The surface of the target that the binder covers is built mostly from two helical stretches and the loop that follows the first of them. Acidic side chains are scattered over it, with greasy leucine, isoleucine and alanine patches in between. A binder therefore meets two demands at once: positive or hydrogen-bonding groups for the acids, and well-fitted nonpolar or aromatic groups for the patches. The target is a UBN2_3 domain-containing protein from rosids, a large group of flowering plants, and the binder is a nanobody. Every structure and every binding effect described here was computed, not measured in a laboratory.

Target sequence: MEPASFNAFALGNGCVKFNGLNYADWSEQIQFQLGVLELDLAIIMDNEPTITKTSSEADKTLYEAWERSNRLSLSLMKMSISDNVKPSMPKTNNAREFMRMIKEYSQSDITDKSVVGNL

Starting nanobody sequence: QVQLVESGGGLVQAGGSLRLSCAASRRTFSNFNAAWFRQAPGKEREFVAKITRRGGTTTYGDSVKGRFTISRDNAEYLVYLQMDSLKPEDTAVYYCAALYGYLDTTRPSLYHYWGQGTQVTVSS

The predicted pose of the binder on its target:
Amino acid sequence: MEPASFNAFALGNGCVKFNGLNYADWSEQIQFQLGVLELDLAIIMDNEPTITKTSSEADKTLYEAWERSNRLSLSLMKMSISDNVKPSMPKTNNAREFMRMIKEYSQSDITDKSVVGNL
Amino acid sequence: QVQLVESGGGLVQAGGSLRLSCAASRRTFSNFNAAWFRQAPGKEREFVAKITRRGGTTTYGDSVKGRFTISRDNAEYLVYLQMDSLKPEDTAVYYCAALYGYLDTTRPSLYHYWGQGTQVTVSS
């Protein structure tokens, strides 16, 4: 068996992709993986931190950690979406908002999901 | 936001022991590295001990190594500092602090969240 690539290891071979219906399983696996990768800050914080010219060193490093988490976790979540539901996915640059909108999509009625032809 | 509250400080005789606790208000505390710092009157804040978010790695300042033990209970959102063989020079206000997981430092200026502090006084 070949060693898993970093992307395959991060998502895991056989890792569940979001299929339009499986938010609970998908979100649990994603949050676990983001925690292992230390990319979960943007998910666990209530709000994007703000900085100014007078912000402390600690505040600036927190913002940098949040920005990195937001950008990279969003990329990982987008890679974990099944191809046939990707056209219906939200257009946002905020990782926490992306997860919320995936949850809302998963909870929509069956008629909405039938439009994308993936059931 | 993580809110941190220290407890367990007090007056103790040299050679004695104290256990400090740091309680966090949120489950998200388990996503942060934790540390103890101390500040004696007229001195800069000094690193005492740190522990990784999962508890697998601990680091100590040279002046406390072998006498102090940091530990954590993520199920209860707690971090502890067991202080044994206390000396008068351990007298200080002790602060709990948190730092996001991939950052690793003993510099107090980089820690994101801080408690209010608890006084430890060691009499000779």

Residues are numbered sequentially along each chain shown, not by an antibody numbering scheme. In the starting model, CDR1 lay over target Ile44, touched by the binder's Thr28, Asn31 and Phe32, while the binder's Arg26 formed a salt bridge with target Asp46. In CDR2, Arg53 paired with target Asp40. CDR3 covered the most ground. Its Tyr100 and Tyr102 sat around target Glu38, with Tyr100 also reaching Asp40 and Leu41. Further along the loop, Arg107, Ser109 and Leu110 met target Glu57, and His112 lay against target Ala58, Thr61 and Leu62. Each round below was compared with the incumbent, the best design up to that point.

Round 1 was Asn31Tyr, in CDR1. The mutant was a better predicted binder than the starting design. Asn31 had rested on target Ile44 alone; Tyr31 kept that contact and added one with target Asp40. The larger aromatic side chain probably helped by covering both residues. Tyr31 was carried forward in the new incumbent.

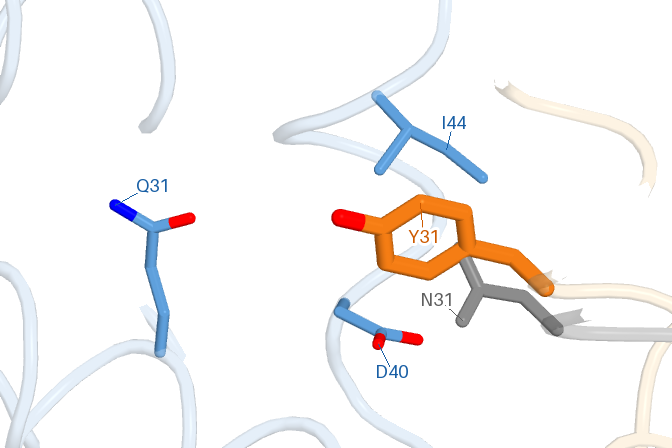
Asn31Tyr beside target Asp40 and Ile44, with the old side chain in gray, the new one in orange and the target's residues in blue. Here and below, any dashes link polar atoms that lie close in one sampled model; the text counts only contacts that most of the models share.

Round 2 was Arg53Gln, in CDR2. Predicted affinity decreased sharply. Arg53 had held a salt bridge with target Asp40, whereas the model gave no reliable placement for Gln53. Glutamine is polar but uncharged, so it could not replace that salt bridge, which is the likely reason for the drop. The incumbent kept Arg53.

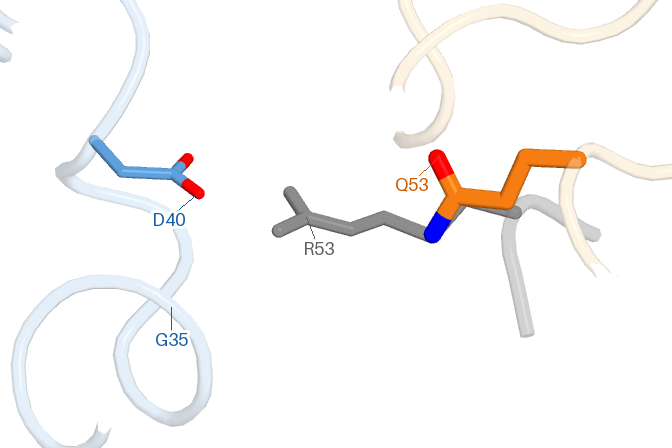
Arg53Gln near target Gly35 and Asp40.

Round 3 was Phe32Leu, in CDR1. It came out far behind the incumbent in the prediction. The binder's Phe32 had been in contact with target Leu41 and Ile44, and Leu32 held neither consistently. Contacts shifted elsewhere too: Tyr31 lost target Asp40, and Tyr100 lost its contacts with target Glu38 while touching Met45. Leucine is nonpolar as well, so the smaller, non-aromatic side chain may simply have filled the site less well. Phe32 stayed.

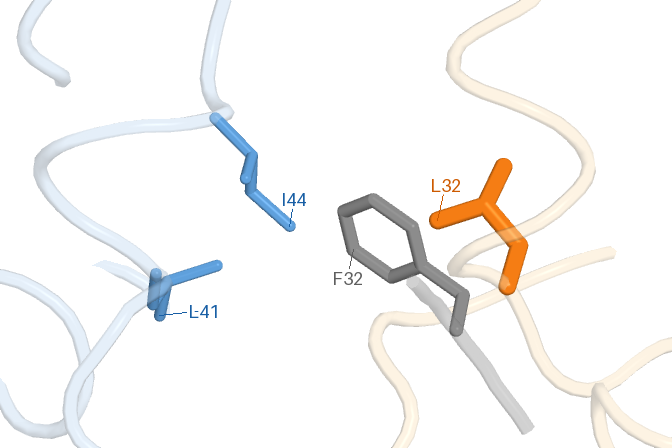
Phe32Leu at target Leu41 and Ile44.

Round 4 was His112Val, near the end of CDR3. The mutant was a far poorer predicted binder. The side chain of His112 had hydrogen-bonded to the backbone of target Ala58 and had also lain against target Thr61 and Leu62. Val112 could not be placed with confidence. Valine's side chain cannot form hydrogen bonds, so the loss of that bond is a plausible cause. His112 was retained.

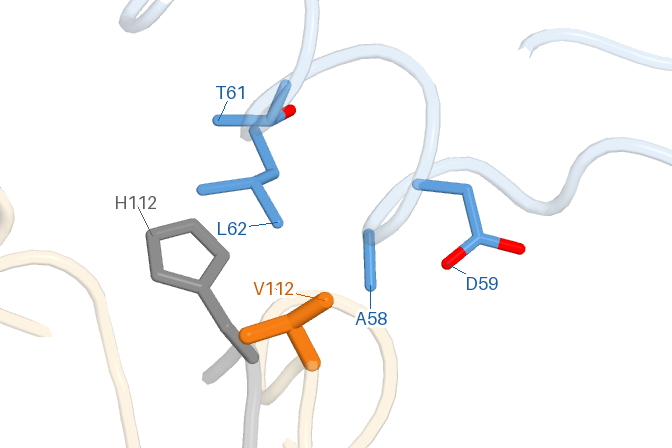
His112Val near target Ala58, Asp59, Thr61 and Leu62.

Round 5 was Arg54Trp, in CDR2. Predicted affinity increased. Arg54 had made only marginal contact with target Gly35 and Val36, and it had no acidic partner in the model. Trp54 settled against Gly35. A broad aromatic side chain probably suited this nonpolar spot better than a charged one. The incumbent now carried Tyr31 and Trp54.

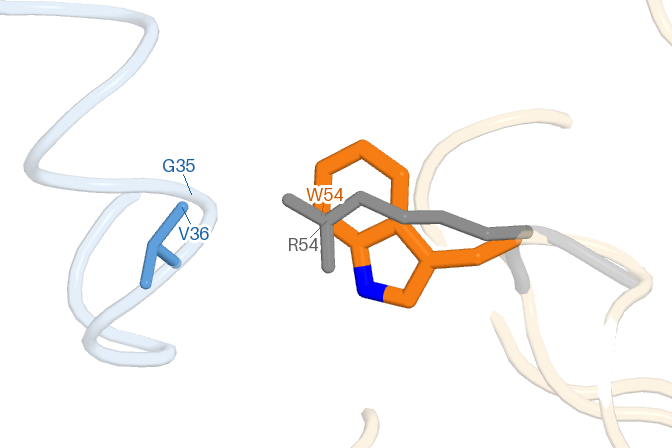
Arg54Trp beside target Gly35 and Val36.

Round 6 combined four mutations: Phe32Leu in CDR1, Trp54Phe in CDR2, and Leu103Val and Ser109Lys in CDR3. Together they gave a far poorer predicted binder. Leu32 again lost target Leu41 and Ile44, and Phe54 only grazed target Gly35. Position 103 hardly changed, staying at the edge of target Thr61. Lys109 gained a salt bridge with target Glu57, but the hydrogen bonds of Ser109 to Glu57 and Ala58 were gone. Phe32Leu alone had already cost as much in round 3, so it may account for the fall; the other three cannot be judged separately. None was kept.

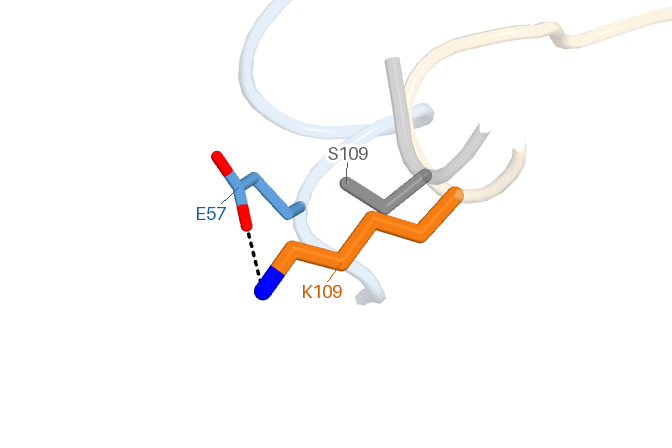
Ser109Lys, one of the four mutations, at target Glu57.

Round 7 was Tyr31Met, in CDR1. The mutant came out behind the incumbent in the prediction, by a clear but not drastic margin. Tyr31 had touched target Asp40 and Ile44; Met31 kept only Ile44. Thr52 of the binder picked up a contact with target Glu2, which evidently did not make up the difference. Methionine can cover a nonpolar neighbor but offers little to an acidic one, which may explain the result. Tyr31 remained.

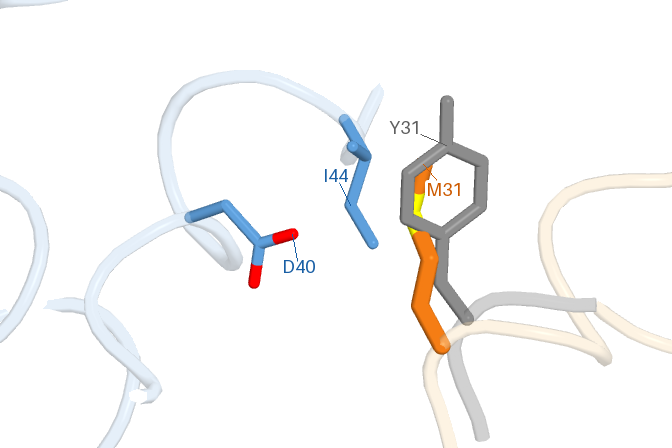
Tyr31Met near target Asp40 and Ile44.

Round 8 was Arg53Lys, in CDR2. Predicted affinity decreased, though less than with glutamine at the same position. The salt bridge between Arg53 and target Asp40 disappeared. Lys53 instead formed one with target Glu38, and its side chain hydrogen-bonded to the backbone of target Gly35. Positive charge alone was therefore apparently not enough; the pairing with Asp40 seems to have been worth more than its replacements. Arg53 stayed in the incumbent.

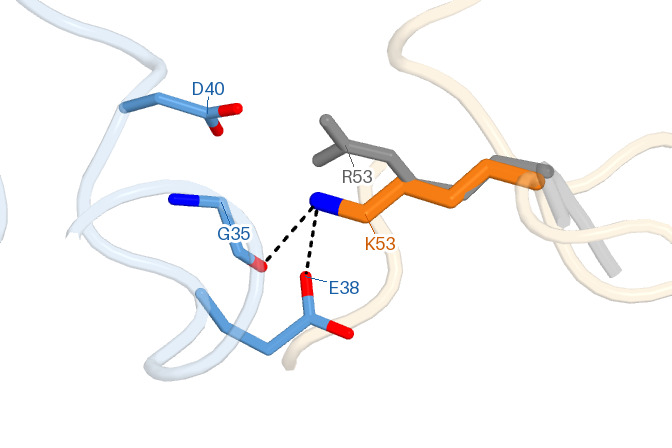
Arg53Lys among target Gly35, Glu38 and Asp40.

Round 9 was Arg26His, at the start of CDR1. The prediction hardly moved, leaving the mutant level with the incumbent. Arg26 had formed a salt bridge with target Asp46, while His26 had no lasting contact with the target. That salt bridge probably contributed little to the predicted affinity. With no gain to show, the mutation was not adopted, and Arg26 remained.

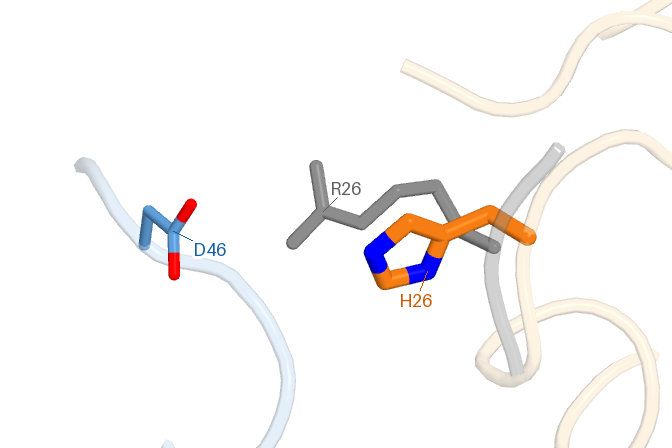
Arg26His near target Asp46.

Round 10 was Tyr100Arg, in CDR3. It made a far poorer predicted binder. The side chain of Tyr100 had hydrogen-bonded to target Asp40 and to the backbone from Glu38 through Leu41, while also covering Glu38, Leu41 and Ala65. Arg100 had no trustworthy placement. Arginine brings a charge that might have been expected to suit the nearby acids, but it lacks the aromatic ring, and that may have mattered more here. Tyr100 was kept.

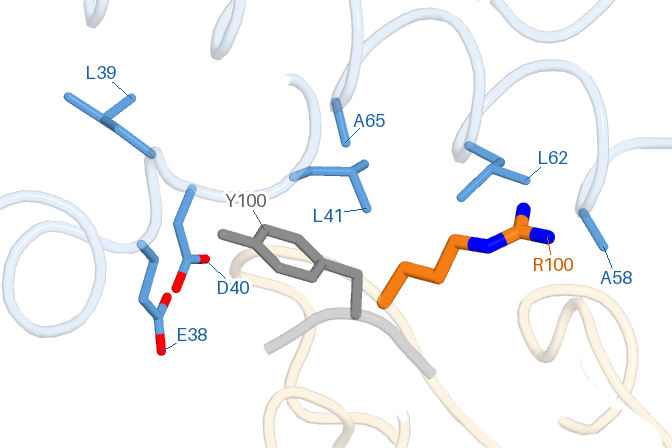
Tyr100Arg, laid onto the earlier design's pose, among target Glu38, Leu39, Asp40, Leu41, Ala58, Leu62 and Ala65.

Round 11 changed four CDR3 residues together: Tyr100Met, Arg107His, Leu110Ile and Tyr111Met. Predicted affinity decreased steeply. None of the four new side chains could be located with confidence. What they replaced was the Tyr100 network, the Arg107 salt bridge with target Glu57, the contact of Leu110 with that same Glu57, and a slight touch of Tyr111 on target Ala58. Methionine cannot reproduce tyrosine's hydrogen bonds, so position 100 is a reasonable suspect, but the round does not isolate it. The incumbent was unchanged.

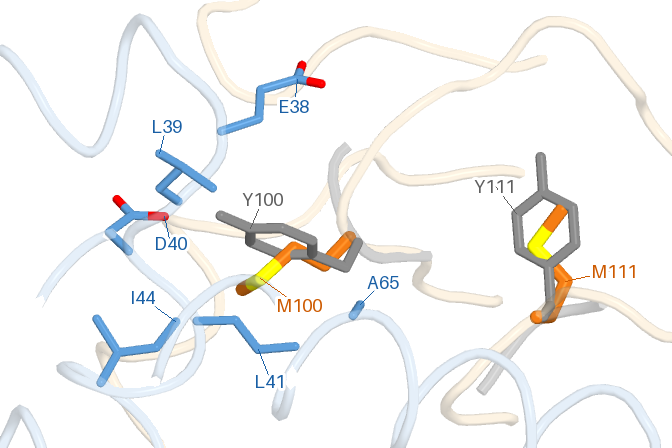
Tyr100Met and Tyr111Met, laid onto the earlier design's pose, near target Glu38, Leu39, Asp40, Leu41, Ile44 and Ala65.

Round 12 was Arg107Lys, in CDR3. The mutant was predicted to bind about as well as the incumbent. Arg107 had formed a salt bridge with target Glu57; Lys107, although also positively charged, held no stable contact with the target. As with Arg26, a modelled salt bridge vanished at no visible cost, which suggests that it added little. Arg107 stayed, since the mutation brought no improvement.

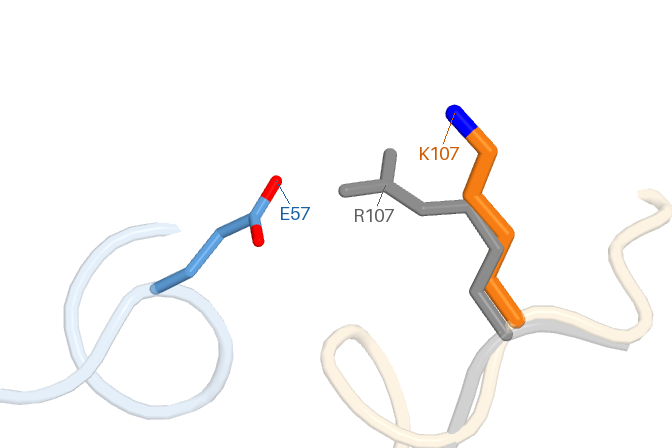
Arg107Lys at target Glu57.

Round 13 was Phe32Asp, in CDR1. It came out far behind in the prediction. The binder's Phe32 had covered target Leu41 and Ile44, and Asp32 kept no firm hold on either. A small, negatively charged side chain is a poor match for two greasy residues, and this is the likely reason for the loss. Phe32 was retained.

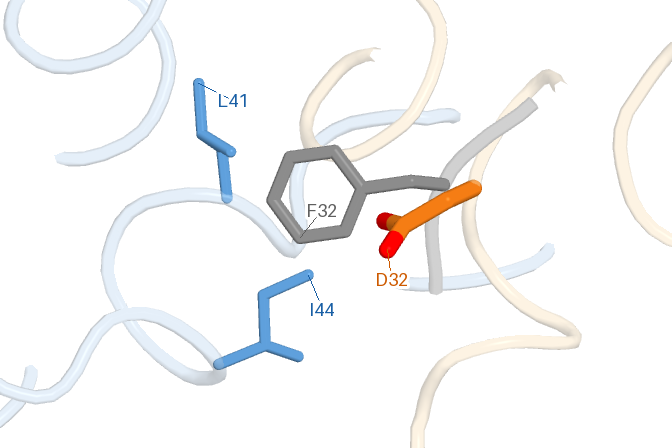
Phe32Asp beside target Leu41 and Ile44.

Round 14 joined Tyr31Asn in CDR1 to three CDR3 mutations: Leu99Ile, Tyr102Ala and Leu103Ser. The combination was a better predicted binder than the incumbent. Asn31, the residue of the starting design, now hydrogen-bonded to target Asp40 and still touched Ile44. Ala102 gave up most of what Tyr102 had made with target Glu38, including a backbone hydrogen bond. Position 99 had no stable contact before or after, and Ser103 lost a faint touch on target Thr61. In CDR2, Arg53 gained a contact with target Gly35, and Trp54 gained one with the target's own Phe32. Which of the four mutations helped cannot be told, and the contacts alone do not settle it. All four entered the new incumbent.

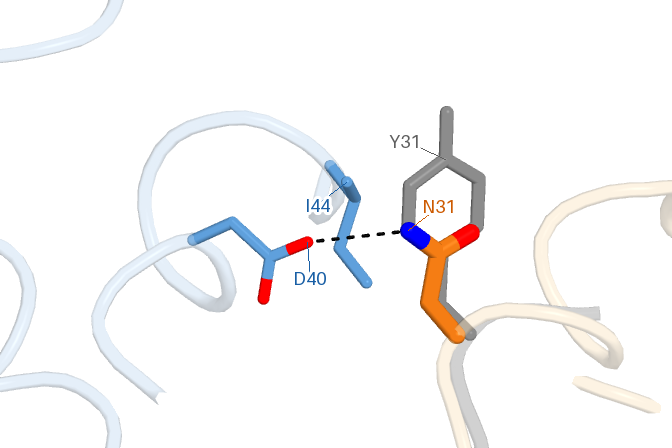
Tyr31Asn, one of the four mutations, near target Asp40 and Ile44.

Round 15 was Tyr100His, in CDR3. Predicted affinity decreased by a large margin. Tyr100's hydrogen bonds to target Asp40 and to the backbone of residues 38 to 41 were all lost, and His100 was left touching target Leu41 and Ala65. In CDR2, Arg53 let go of target Gly35, and Trp54 of target Phe32 and Val36. Histidine is aromatic and polar but smaller than tyrosine, and probably could not stand in for both its packing and its hydrogen bonds. Tyr100 stayed.

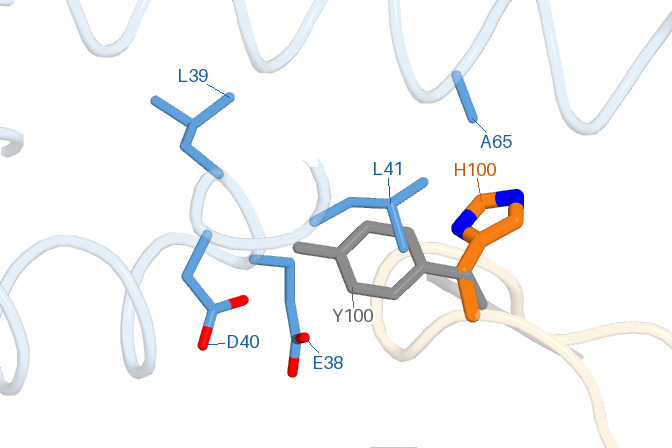
Tyr100His among target Glu38, Leu39, Asp40, Leu41 and Ala65.

Round 16 was Phe32Met, in CDR1. The mutant was a poorer predicted binder, though the drop was smaller than with leucine or aspartate. The binder's Phe32 had lain against target Leu41 and Ile44, and Met32 had no persistent contact there. Trp54 also lost the target's Phe32. Methionine is nonpolar and fairly long but not aromatic, so the ring itself appears to matter. The mutation was not carried forward.

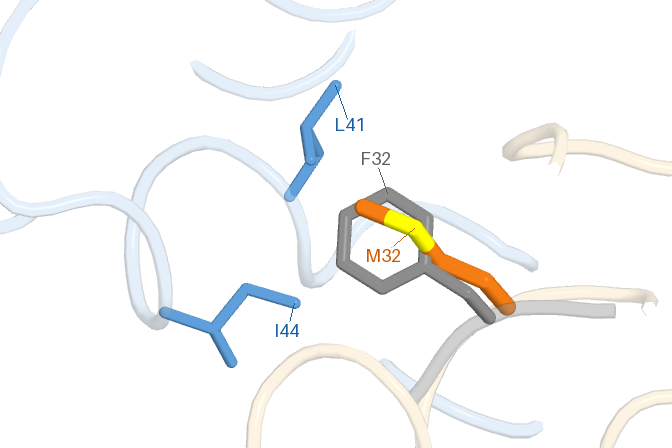
Phe32Met at target Leu41 and Ile44.

Round 17 combined Phe32Leu in CDR1 with Arg107Asn, Ser109Asn and Leu110Met in CDR3. The set came out far behind the incumbent in the prediction. Leu32 once more lost its target contacts, Asn107 lost the salt bridge with target Glu57, and Asn109 kept only a light touch on target Ala58. Met110 stayed on Glu57 and added target Thr61. Phe32Leu had been very costly alone, so the share of the CDR3 changes remains unknown. The incumbent stood.

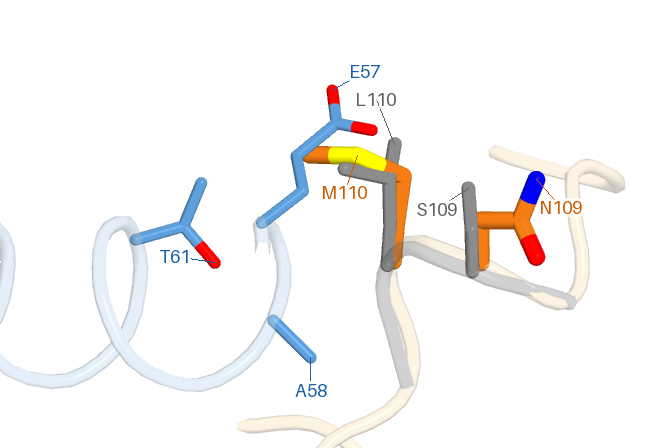
Leu110Met and Ser109Asn, two of the four mutations, near target Glu57, Ala58 and Thr61.

Round 18 was Ala102Val, in CDR3. The prediction was essentially unchanged. Ala102 had only brushed target Glu38, whereas the backbone of Val102 hydrogen-bonded to it. Trp54 meanwhile lost its contact with the target's Phe32. The gain and the loss may have offset each other, though the contacts cannot prove it. Ala102 remained in the incumbent.

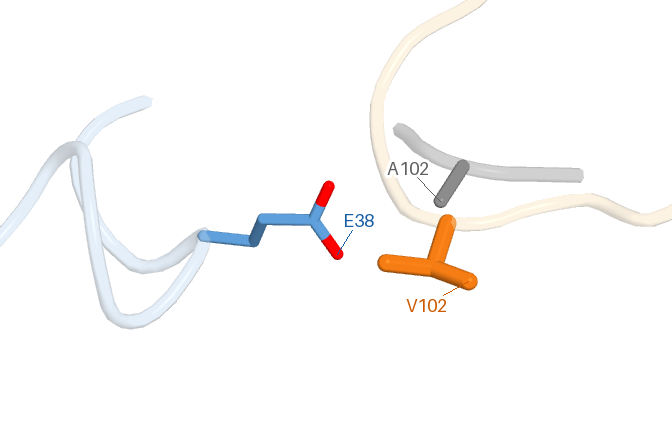
Ala102Val beside target Glu38.

The overall best was therefore the design from round 14. It differed from the starting nanobody by Arg54Trp, Leu99Ile, Tyr102Ala and Leu103Ser, with Asn31 back in place, and it was a far better predicted binder than the start.

Best design sequence: QVQLVESGGGLVQAGGSLRLSCAASRRTFSNFNAAWFRQAPGKEREFVAKITRWGGTTTYGDSVKGRFTISRDNAEYLVYLQMDSLKPEDTAVYYCAAIYGASDTTRPSLYHYWGQGTQVTVSS

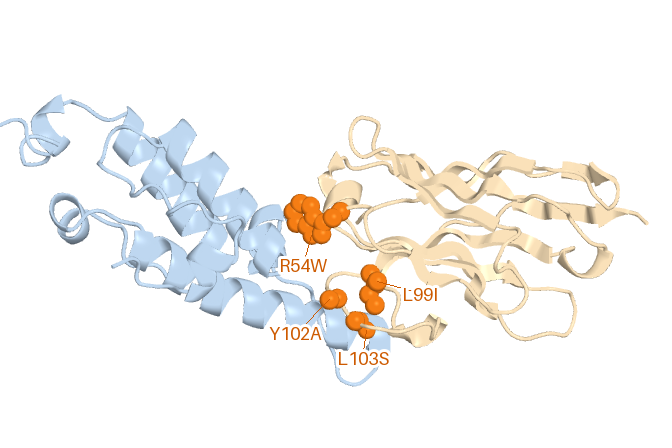
The whole final complex, with the target in pale blue, the binder in pale orange and the side chains that differ from the start as orange spheres.

What this target wants from a binder, as far as the predictions favor anything, is a few well-matched side chains. Position 100 calls for tyrosine, which covers target Leu41 while hydrogen-bonding to Asp40 and the neighboring backbone; arginine and histidine each fell far short there. Position 32 calls for phenylalanine against target Leu41 and Ile44. Leucine, methionine and aspartate all did worse, so the predictions advise against giving up the aromatic ring. Position 53 favors arginine paired with target Asp40, since neither a neutral glutamine nor a lysine paired elsewhere matched it. Position 112 favors histidine over valine, on the evidence of one substitution.

Position 54 favors a broad aromatic such as tryptophan over arginine, against target Gly35 and its neighbors; phenylalanine was tried only alongside other mutations. Position 31 is less settled. Tyrosine beat asparagine in the first context and beat methionine later, yet asparagine returned within a winning set. The better-placed versions all touched target Asp40 as well as Ile44, so a side chain able to meet both is a sensible choice.

Salt bridges deserve to be weighed one by one. Those from Arg26 to target Asp46 and from Arg107 to Glu57 could be lost without a predicted penalty, while the one from Arg53 to Asp40 could not. Position 102 seems tolerant of small side chains, with alanine and valine about equal. Positions 109 and 110 were changed only in combinations that also replaced Phe32 or Tyr100, so their serine and leucine are best kept for lack of evidence against them, not because they are proven essential.